# Designing a nanobody against ENPP4

This site on human ENPP4 (UniProt Q9Y6X5) posed a problem of mixed chemistry. Aromatic side chains lay close to acidic loops, while the neighbouring helices carried both positive and negative charges. A binder had to cover nonpolar surface without stranding charged groups away from water or a partner.

Target sequence: LPPKLLLVSFDGFRADYLKNYEFPHLQNFIKEGVLVEHVKNVFITKTFPNHYSIVTGLYEESHGIVANSMYDAVTKKHFSDSNDKDPFWWNEAVPIWVTNQLQENRSSAAAMWPGTDVPIHDTISSYFMNYNSSVSFEERLNNITMWLNNSNPPVTFATLYWEEPDASGHKYGPEDKENMSRVLKKIDDLIGDLVQRLKMLGLWENLNVIITSDHGMTQCSQDRLINLDSCIDHSYYTLIDLSPVAAILPKINRTEVYNKLKNCSPHMNVYLKEDIPNRFYYQHNDRIQPIILVADEGWTIVLNESSQKLGDHGYDNSLPSMHPFLAAHGPAFHKGYKHSTINIVDIYPMMCHILGLKPHPNNGTFGHTKCLLVDQWCI

Starting nanobody (VHH): EVQLVESGGGLVQPGGSLRLSCAASGFTFDDYAMSWVRQAPGKGLEWVADIYQDGSEKYYVDSVKGRFTISRDNAKKSLYLQMNSLRAEDTAVYYCAKESYNILTDYSFDYRGQGTLVTVSS

Predicted complex (target, then binder):
């Protein structure tokens, strides 16, 4: 039988939620599989960049999805919710579902994973759902399991995306124990439903399942605002993205804009593009703007005196609060093994190995994930 | 085209109760989560409560938990906020808001009405 893999993301699932809240269903999944306690994601720690990094193994500067809001200076195109499906944005890399379905006698399926409703290199996922946040987890799961069971050529790689706990983390903040406990319990019930459905359909024993996330969440406050309007007039720049990493396209001399911003707040770092720390791997793409502003953890860059969010992400990827986890179960994985840390880009070469695919050039290191896999010598 | 019309505000003594209403039109009401947000004099907007499309899930800011109850009637395209045990710090203009969650822009409010003033004063 060809190897099969289901990749599941619960958006904004901070790694330490696992130890601070109860997850009986997820803990049972982990007990019979593997856990990576921290996944070091890519900067910026936003949804689209990190989901694309998982499926390409590339840093954001290399795959071209450098933020949730972008501007390409060469083509003058703006990336937004009204044109996020333009293949132009996605074509700087080849995601694993494209490589997978181009193999003889294989197809790919997707339930809402970012980019899967886009024809990338003229190839769209063989089965997919157009993104719609109002579609229930149950309907997403129904489609994925139907495609895994009933497709010719067989679906060998499938993705499933869910918006929680990200949405609730923004709304309540991760420190709101009462509201987050209710949200996380509901997510654990969904994981239970997922496992139960796979068992009832006879998929569980021969399907590899990865449950992961793109980033964590940190607490914000109306006491921790950085008001850009206090430091610089709007007429001097075009704002491409705002918080917590602002992307600034100068309308006047770049040095003059930098000088107006550099002392704006002690809680914000201001970088000329060439001065962005090398450890971010966030410099060598035309979609990265000439000046970026990076707020300290828990600080929000605003144009006015308020923010609607009590939690946010996008901060420095060295922060533990920005890190998700990874759990996996299936014939490729050990049982009951815990691993401390991998890089999010390492997931791609591991998935390629499981599926028997030749990875494209990437930033991941297969050796970092070898110990999770039964067919590898772990030393 | 989206219209949200709030009502039911007024002057009330501490410990009192009010029931706010919001009439919605110009969109498919049943498809969207709805919120109450408020703005105290000289302050920024504060999210107060929200309710899922079918009414099955309700969430509140800590300062109003146990005192406020959000509800909706999808047949009447109406949103409600029952406010009990009111305090001086609840004084604000209260707005009904249509929620938007977009995977790119995260959580936000698309629209709000003109608001209804609640004054809690002895």
């Amino acid at each position: 039988l060809p190897p099969k893999l289901l990749l599941v993301s619960f958006d904004g699932f901070r790694a330490d939620y696992l130890k601070n809240y109860e997850f009986p269903h997820l803990q049972n999944f982990i007990k019979e599989g593997v856990l990576v306690e921290h996944v070091k994601n890519v900067f910026i720690t936003k949804t689209f960049p990190n989901h694309y990094s998982i499926v390409t193994g590339l840093y954001e500067e290399s795959h071209g999805i450098v933020a949730n809001s972008m501007y390409d200076a060469v083509t003058k195109k703006h990336f937004s919710d009204s044109n996020d499906k333009d293949p132009f944005w996605w074509n700087e890399a080849v995601p694993i579902w494209v490589t997978n379905q181009l193999q003889e006698n294989r197809s790919s399926a997707a339930a809402m994973w970012p980019g899967t409703d886009v024809p990338i290199h003229d190839t769209i996922s063989s089965y997919f759902m157009n993104y719609n946040s109002s579609v229930s987890f149950e309907e997403r799961l129904n489609n994925i399991t139907m495609w895994l069971n009933n497709s010719n050529p067989p679906v060998t790689f499938a993705t499933l995306y869910w918006e929680e706990p990200d949405a609730s983390g923004h709304k309540y903040g991760p420190e709101d124990k009462e509201n987050m406990s209710r949200v996380l319990k509901k997510i654990d019930d969904l994981i239970g439903d997922l496992v139960q459905r796979l068992k009832m359909l006879g998929l569980w024993e021969n399907l590899n399942v990865i449950i992961t996330s793109d980033h964590g969440m940190t607490q914000c406050s109306q006491d921790r605002l950085i008001n850009l309007d206090s430091c610089i007039d709007h007429s001097y720049y075009t704002l491409i993205d705002l918080s917590p990493v602002a992307a600034i396209l100068p309308k006047i001399n770049r040095t003059e804009v930098y000088n107006k911003l550099k002392n704006c707040s002690p809680h914000m770092n201001v970088y000329l593009k060439e001065d962005i720390p090398n450890r971010f791997y966030y410099q060598h793409n035309d979609r990265i703007q000439p000046i970026i502003l990076v707020a300290d953890e828990g600080w929000t860059i605003v144009l006015n005196e308020s923010s609607q969010k009590l939690g946010d992400h996008g901060y420095d990827n060295s922060l533990p609060s920005m890190h998700p986890f990874l759990a996996a179960h299936g014939p490729a994985f050990h049982k009951g093994y815990k691993h401390s840390t991998i890089n999010i880009v390492d997931i791609y070469p591991m998935m390629c190995h499981i599926l028997g695919l030749k990875p494209h050039p990437n930033n991941g290191t297969f050796g970092h994930t070898k110990c999770l896999l039964v067919d590898q010598w772990c030393i | 085209e989206v219209q949200l019309v709030e009502s039911g505000g007024g002057l009330v003594q501490p410990g009192g109760s009010l029931r706010l209403s919001c009439a919605a039109s110009g969109f498919t009401f049943d498809d969207y989560a709805m919120s109450w947000v408020r703005q105290a004099p000289g302050k920024g907007l504060e999210w107060v409560a929200d309710i899922y499309q079918d009414g099955s899930e309700k969430y509140y800011v800590d300062s109003v938990k146990g005192r406020f109850t959000i509800s909706r009637d999808n047949a009447k395209k109406s949103l409600y906020l029952q406010m009990n045990s009111l305090r001086a710090e609840d004084t604000a203009v209260y707005y009904c808001a249509k929620e938007s969650y977009n995977i790119l822009t995260d959580y936000s409010f698309d629209y709000r009405g003109q608001g209804t003033l609640v004054t809690v004063s002895s």

All structures and binding changes were computed from predicted interfaces, not measured. Numbering runs sequentially along each chain rather than by an antibody scheme. Each variant was made from the best nanobody so far, called the parent sequence.

## Glu99Ser/Leu104Ser

In CDR3, Glu99 formed a salt bridge with target Lys171, and Leu104 lay against target Phe48, Asn68, Phe79, Ser80, Asp81 and Asp84. Changing both to serine tended to leave predicted binding alone, so the parent sequence stayed.

Ser99 lost the salt bridge and Ser104 most of the packing. New hydrogen bonds, from Ser104 to the target's Asp81 backbone and from binder Ser35 to Lys171, may have compensated.

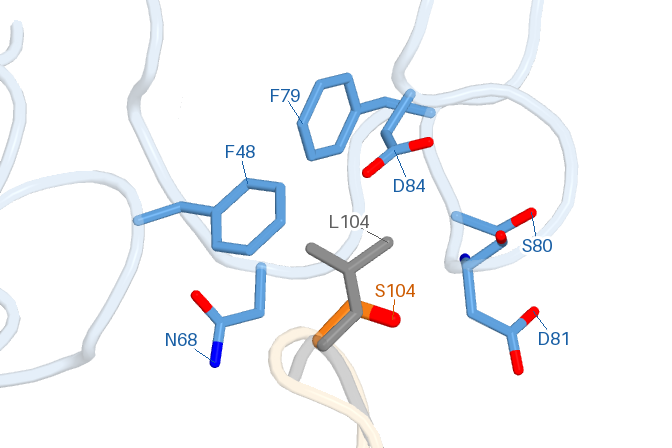
Leu104Ser near target Phe48, Asn68 and Asp81, with the old side chain gray, the new one orange and target residues blue. Here and below, any dashes link polar atoms that lie close in one sampled model; the text follows the consensus of the predictions, so the two can differ.

## Tyr52Lys/Asp106Gly

Tyr52 in CDR2 had no stable contact. Asp106 in CDR3 touched target His170 and paired with Lys309, but sat near target Asp166 and Asp312. According to the model, these substitutions likely enhanced binding slightly, and both were kept.

Lys52 found no partner, while the backbone of binder Thr105 hydrogen-bonded to Lys309. Relief of acid–acid repulsion may have outweighed the lost salt bridge.

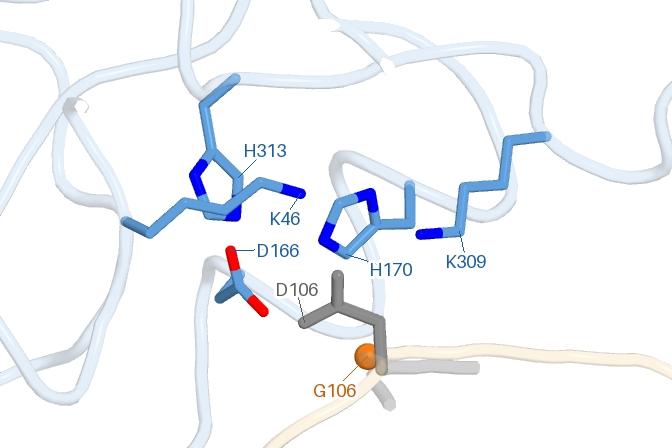
Asp106Gly near target Asp166, His170 and Lys309.

## Tyr101Met/Ile103Phe/Tyr111Gln

Within CDR3, Tyr101 touched target Glu163 and Ala167 and hydrogen-bonded to Asp166. Ile103 met target Phe48, Tyr131 and Tyr161, and Tyr111 had no lasting contact. Predicted affinity fell sharply, and the variant was discarded.

The model could not place it reliably, leaving the cause unresolved.

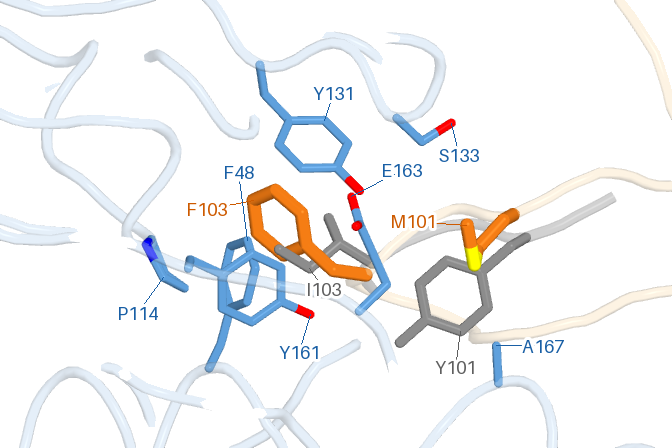
Ile103Phe and Tyr101Met near target Phe48, Tyr131, Tyr161 and Glu163.

## Ala33Ser/Lys52Tyr/Tyr111His

None of the original residues, one in each CDR, contacted the target consistently. Set against the parent sequence, this variant was a far stronger predicted binder and replaced it.

The restored Tyr52 packed against and hydrogen-bonded to target Lys186, and binder Glu57 gained a salt bridge to target Arg182. Ser33 and His111 remained unengaged. Removing a lysine near this basic patch plausibly helped, although that substitution was not isolated.

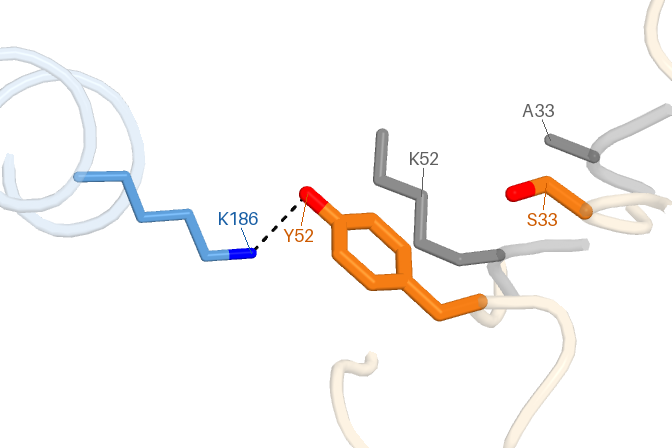
Lys52Tyr and Ala33Ser, shown with target Lys186.

## Asp50Val/Tyr59Gln

In CDR2, Asp50 paired with target Lys171 and hydrogen-bonded to Tyr172, while Tyr59 covered target Tyr172, Asn179, Arg182 and Val183. Together the substitutions greatly worsened modelled binding and were dropped.

No dependable binding geometry emerged. Loss of the charge pair, the aromatic packing or both could have been responsible.

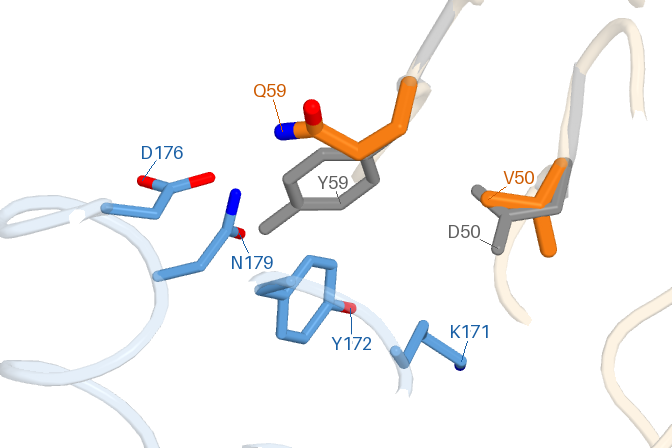
Tyr59Gln and Asp50Val near target Lys171, Tyr172 and Asn179, with the old binder overlaid on the new pose.

## Ser33Ala/Tyr52Trp/Leu104Arg/Tyr107Phe

Ser33 had no regular partner, Tyr52 held target Lys186, Leu104 lay by target Phe48 and Asp81, and Tyr107 in CDR3 touched target Ala167 and Lys171. The model suggested slightly enhanced binding, and all four substitutions were carried forward.

Arg104 retained contact with the target's aromatic rings and added a salt bridge to Asp81. Trp52 hydrogen-bonded to target Tyr172, and Phe107 met target His170 and Lys171. Arginine's nonpolar stem and charged tip seemed suited to this aromatic and acidic patch, though its share of the gain was unknown.

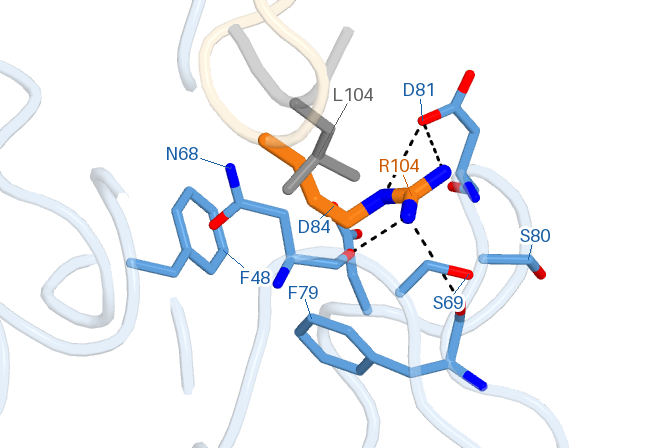
Leu104Arg near target Phe48, Asn68, Phe79 and Asp81.

## Asp30Ser/Ala33Tyr/Arg104Leu

Asp30 and Ala33 in CDR1 lacked stable contacts, whereas Arg104 paired with target Asp81. Computed affinity fell relative to the parent sequence, which was retained.

Leu104 preserved packing but could not form the salt bridge, and Tyr33 only grazed target Lys171. Binder Trp52 and Tyr101 also lost hydrogen bonds, so several polar losses may have contributed.

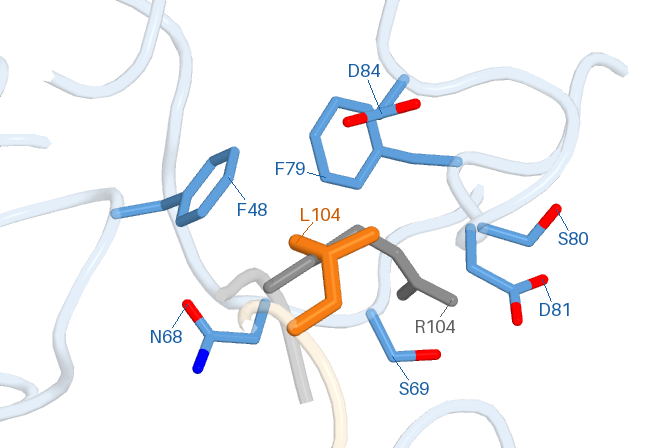
Arg104Leu near target Phe48, Asp81 and Asp84.

## Tyr101Val/Arg104Leu

Tyr101 contacted target Glu163, Asp166 and Ala167, and Arg104 bridged to target Asp81. This variant was predicted to be a much weaker binder and was set aside.

Val101 touched target Ser133 but lost the Asp166 hydrogen bond, while Leu104 again gave up the salt bridge. That lost charge was a plausible cause, perhaps compounded by a short, branched valine in the loop.

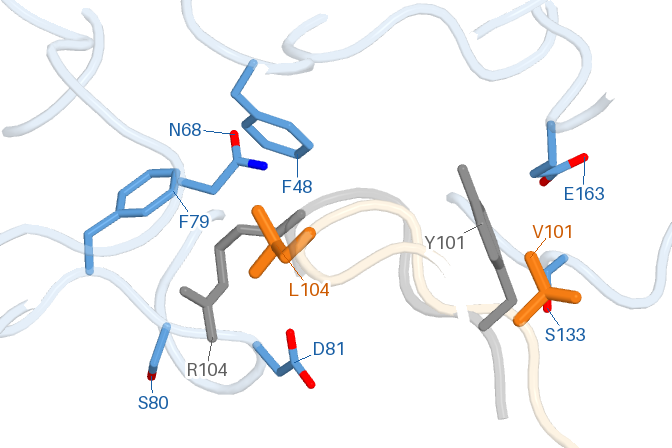
Arg104Leu and Tyr101Val near target Phe48, Asp81, Ser133 and Glu163.

## Gln53Tyr/Ile103Trp/Arg104Lys

Gln53 in CDR2 had no persistent contact, Ile103 sat among target Phe48, Pro114, Tyr131 and Tyr161, and Arg104 engaged target Asp81. The combination tended to leave computed binding unchanged and was not adopted.

Trp103 additionally reached target Met112 and Trp113, and Lys104 paired with target Asp81 and Asp84. Tyr53 found no partner, and binder Trp52 lost its hydrogen bond to target Tyr172, possibly offsetting those gains.

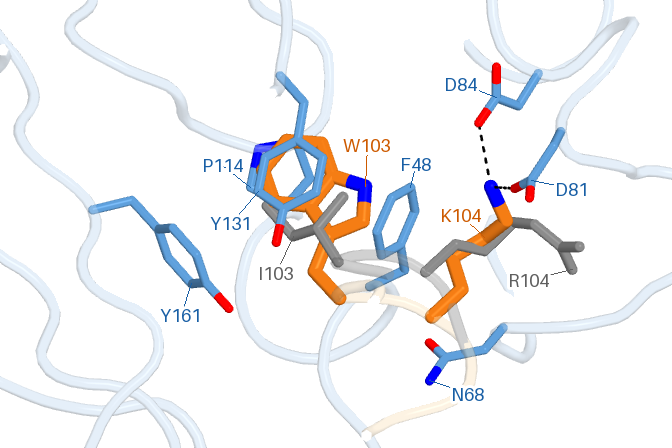
Arg104Lys and Ile103Trp near target Phe48, Asp81, Asp84 and Tyr131.

## Ile103Trp/Arg104Lys

Ile103 and Arg104 started from the same contacts, but this time Gln53 was left in place. From what the model said, the pair likely enhanced binding, and it entered the parent sequence.

Trp103's wider packing and Lys104's salt bridges recurred, now without loss of the Trp52 hydrogen bond. Fuller occupation of the aromatic pocket and better charge pairing may both have helped. The comparison implied that Gln53Tyr had indirectly cancelled the benefit.

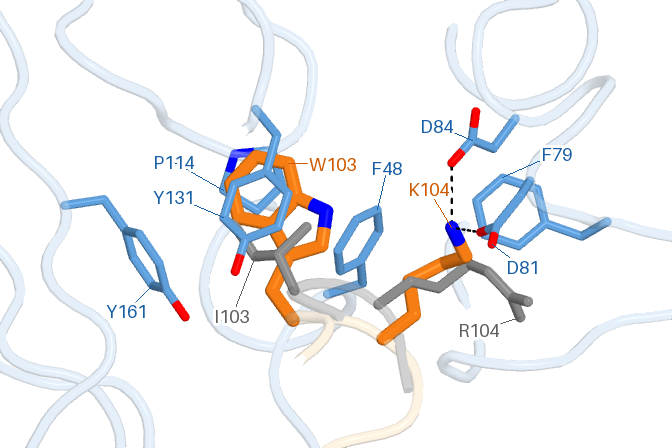
Arg104Lys and Ile103Trp near target Phe79, Asp81, Asp84, Pro114 and Tyr161.

## Asp54Ser/Lys98Arg/Lys104Gln/Thr105Arg

Asp54 in CDR2 and Lys98 in CDR3 had no settled contacts. Lys104 paired with target Asp81 and Asp84, and Thr105 brushed target Lys309. Predicted affinity rose, and the variant became the parent sequence.

Arg105 took over the Asp81 salt bridge, Gln104 added a hydrogen bond to the target's Asn68 backbone, and the backbone of binder Trp103 bonded to target Tyr131. Sharing the polar work between neighbours may have improved the fit, but no substitution was tested alone.

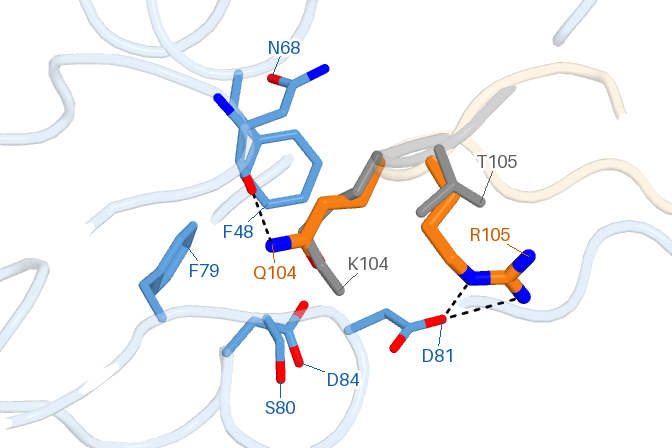
Lys104Gln and Thr105Arg near target Asn68, Asp81 and Asp84.

## Ser108His

Ser108 in CDR3 made no sustained contact with the target. The variant was an equivalent binder in the model, so serine stayed.

His108 was also unengaged, which probably explained why only minor contacts elsewhere shifted.

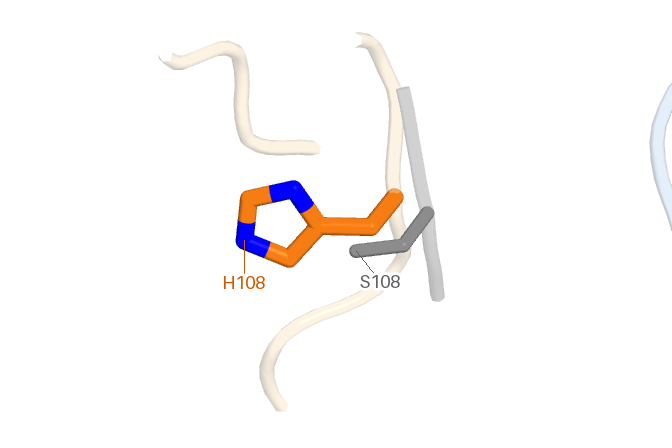
Ser108His, with no target residue close enough to draw.

## Tyr59Gln/Asn102Gln

Tyr59 rested on target Tyr172, Asn179, Arg182 and Val183, while Asn102 in CDR3 skimmed target Asp81 and Tyr131. These substitutions severely worsened predicted binding and were rejected.

Gln102 packed more closely, but Gln59 lost Arg182 and Val183 despite hydrogen-bonding to Tyr172. Binder Trp52 also lost contacts. Both variants containing Tyr59Gln fared badly, suggesting that the broad ring mattered, although neither isolated it.

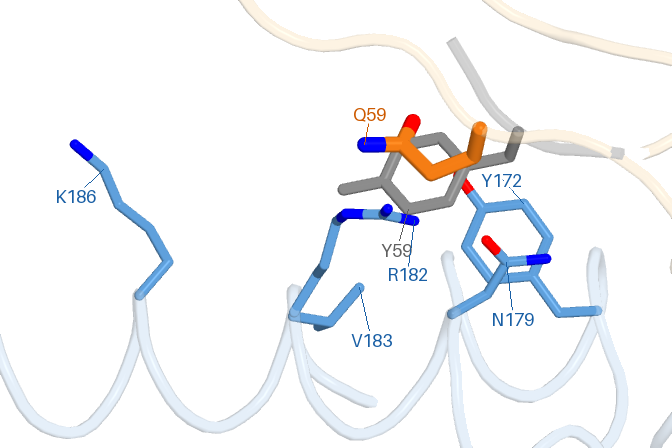
Tyr59Gln near target Tyr172, Asn179, Arg182 and Val183.

## Tyr101Met

Tyr101 lay against target Glu163 and Ala167 and hydrogen-bonded to Asp166. The model indicated that methionine likely had little effect on binding, and tyrosine was retained.

Met101 kept the packing and gained a backbone hydrogen bond to target Ser133, so the Asp166 bond appeared replaceable. The earlier loss with Tyr101Met may have reflected its companion substitutions or a different parent sequence.

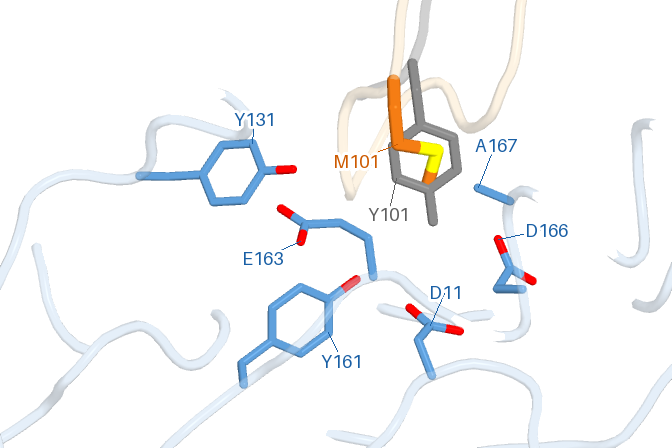
Tyr101Met near target Glu163, Asp166 and Ala167.

## Ala33Asp/Phe109Tyr

Ala33 had no stable partner, and Phe109 in CDR3 touched target Gln308. Expected affinity stayed level, and neither substitution was kept.

Asp33 formed a salt bridge with target Lys171, while Tyr109 lost Gln308. The effects may have cancelled, or both may have been small.

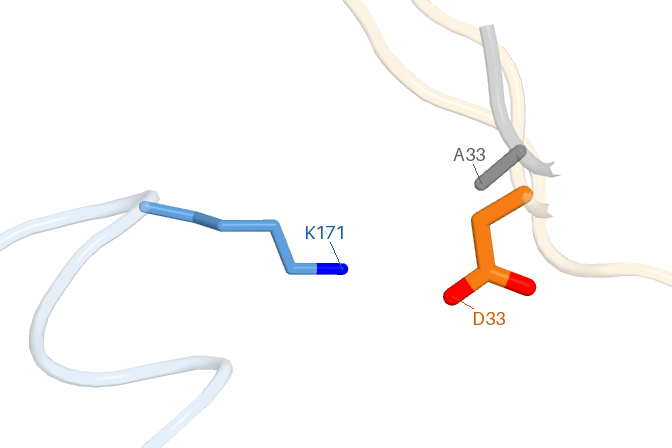
Ala33Asp near target Lys171.

## Ala33Asp/Phe107Tyr

Ala33 again began without a partner, while Phe107 leaned on target Lys171. This variant was predicted to bind about as well as the parent sequence, which stood.

Asp33 again paired with Lys171, and Tyr107 added contact with target His170. Because binder Asp50 and Glu99 already engaged that lysine, another acid probably offered little.

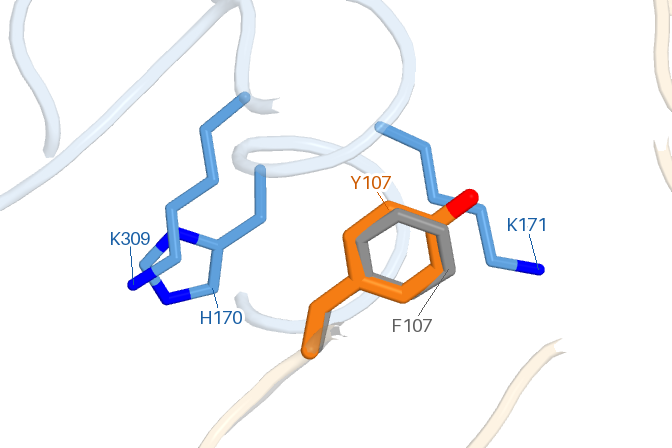
Phe107Tyr near target His170, Lys171 and Lys309.

## The final design and what the target favored

The best design was the Asp54Ser/Lys98Arg/Lys104Gln/Thr105Arg variant. Its interface was confidently modelled, and its predicted binding was far better than that of the starting nanobody. In total it carried Tyr52Trp/Asp54Ser/Lys98Arg/Ile103Trp/Leu104Gln/Thr105Arg/Asp106Gly/Tyr107Phe/Tyr111His.

Final sequence: EVQLVESGGGLVQPGGSLRLSCAASGFTFDDYAMSWVRQAPGKGLEWVADIWQSGSEKYYVDSVKGRFTISRDNAKKSLYLQMNSLRAEDTAVYYCARESYNWQRGFSFDHRGQGTLVTVSS

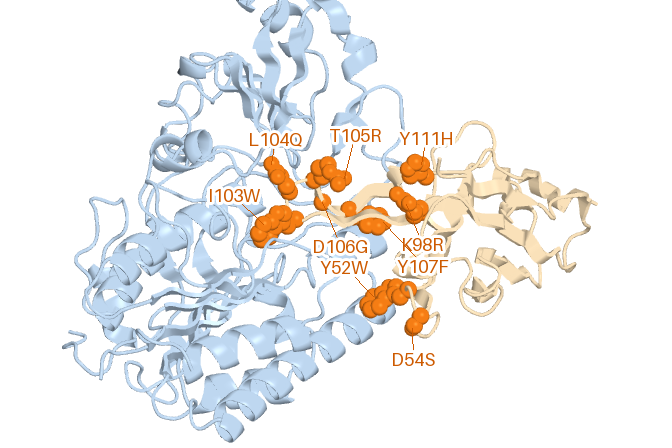
The final complex, with the target pale blue, the binder pale orange and side chains that differ from the start as orange spheres.

In CDR3, the predictions favored tryptophan at 103, filling the target pocket lined by Phe48, Met112, Trp113, Pro114, Tyr131 and Tyr161. They also favored a long polar residue at 104 beside target Asn68, and a positive charge at 104 or 105 for target Asp81. Position 101 accepted tyrosine or methionine, and 107 phenylalanine or tyrosine.

Along the target helices, the favored designs placed aromatic residues at binder positions 52 and 59, against target Tyr172, Val183 and Lys186. Acids at 50 and 99 met target Lys171, and Glu57 met target Arg182 and Lys186.

The predictions argued against Tyr59Gln, Gln53Tyr and a return to leucine at 104. More tentatively, they disfavored valine at 50 or 101, lysine at 52 and an acid at 106. Most of these preferences came from combined substitutions, so the evidence was firmer for the overall pattern than for any single residue.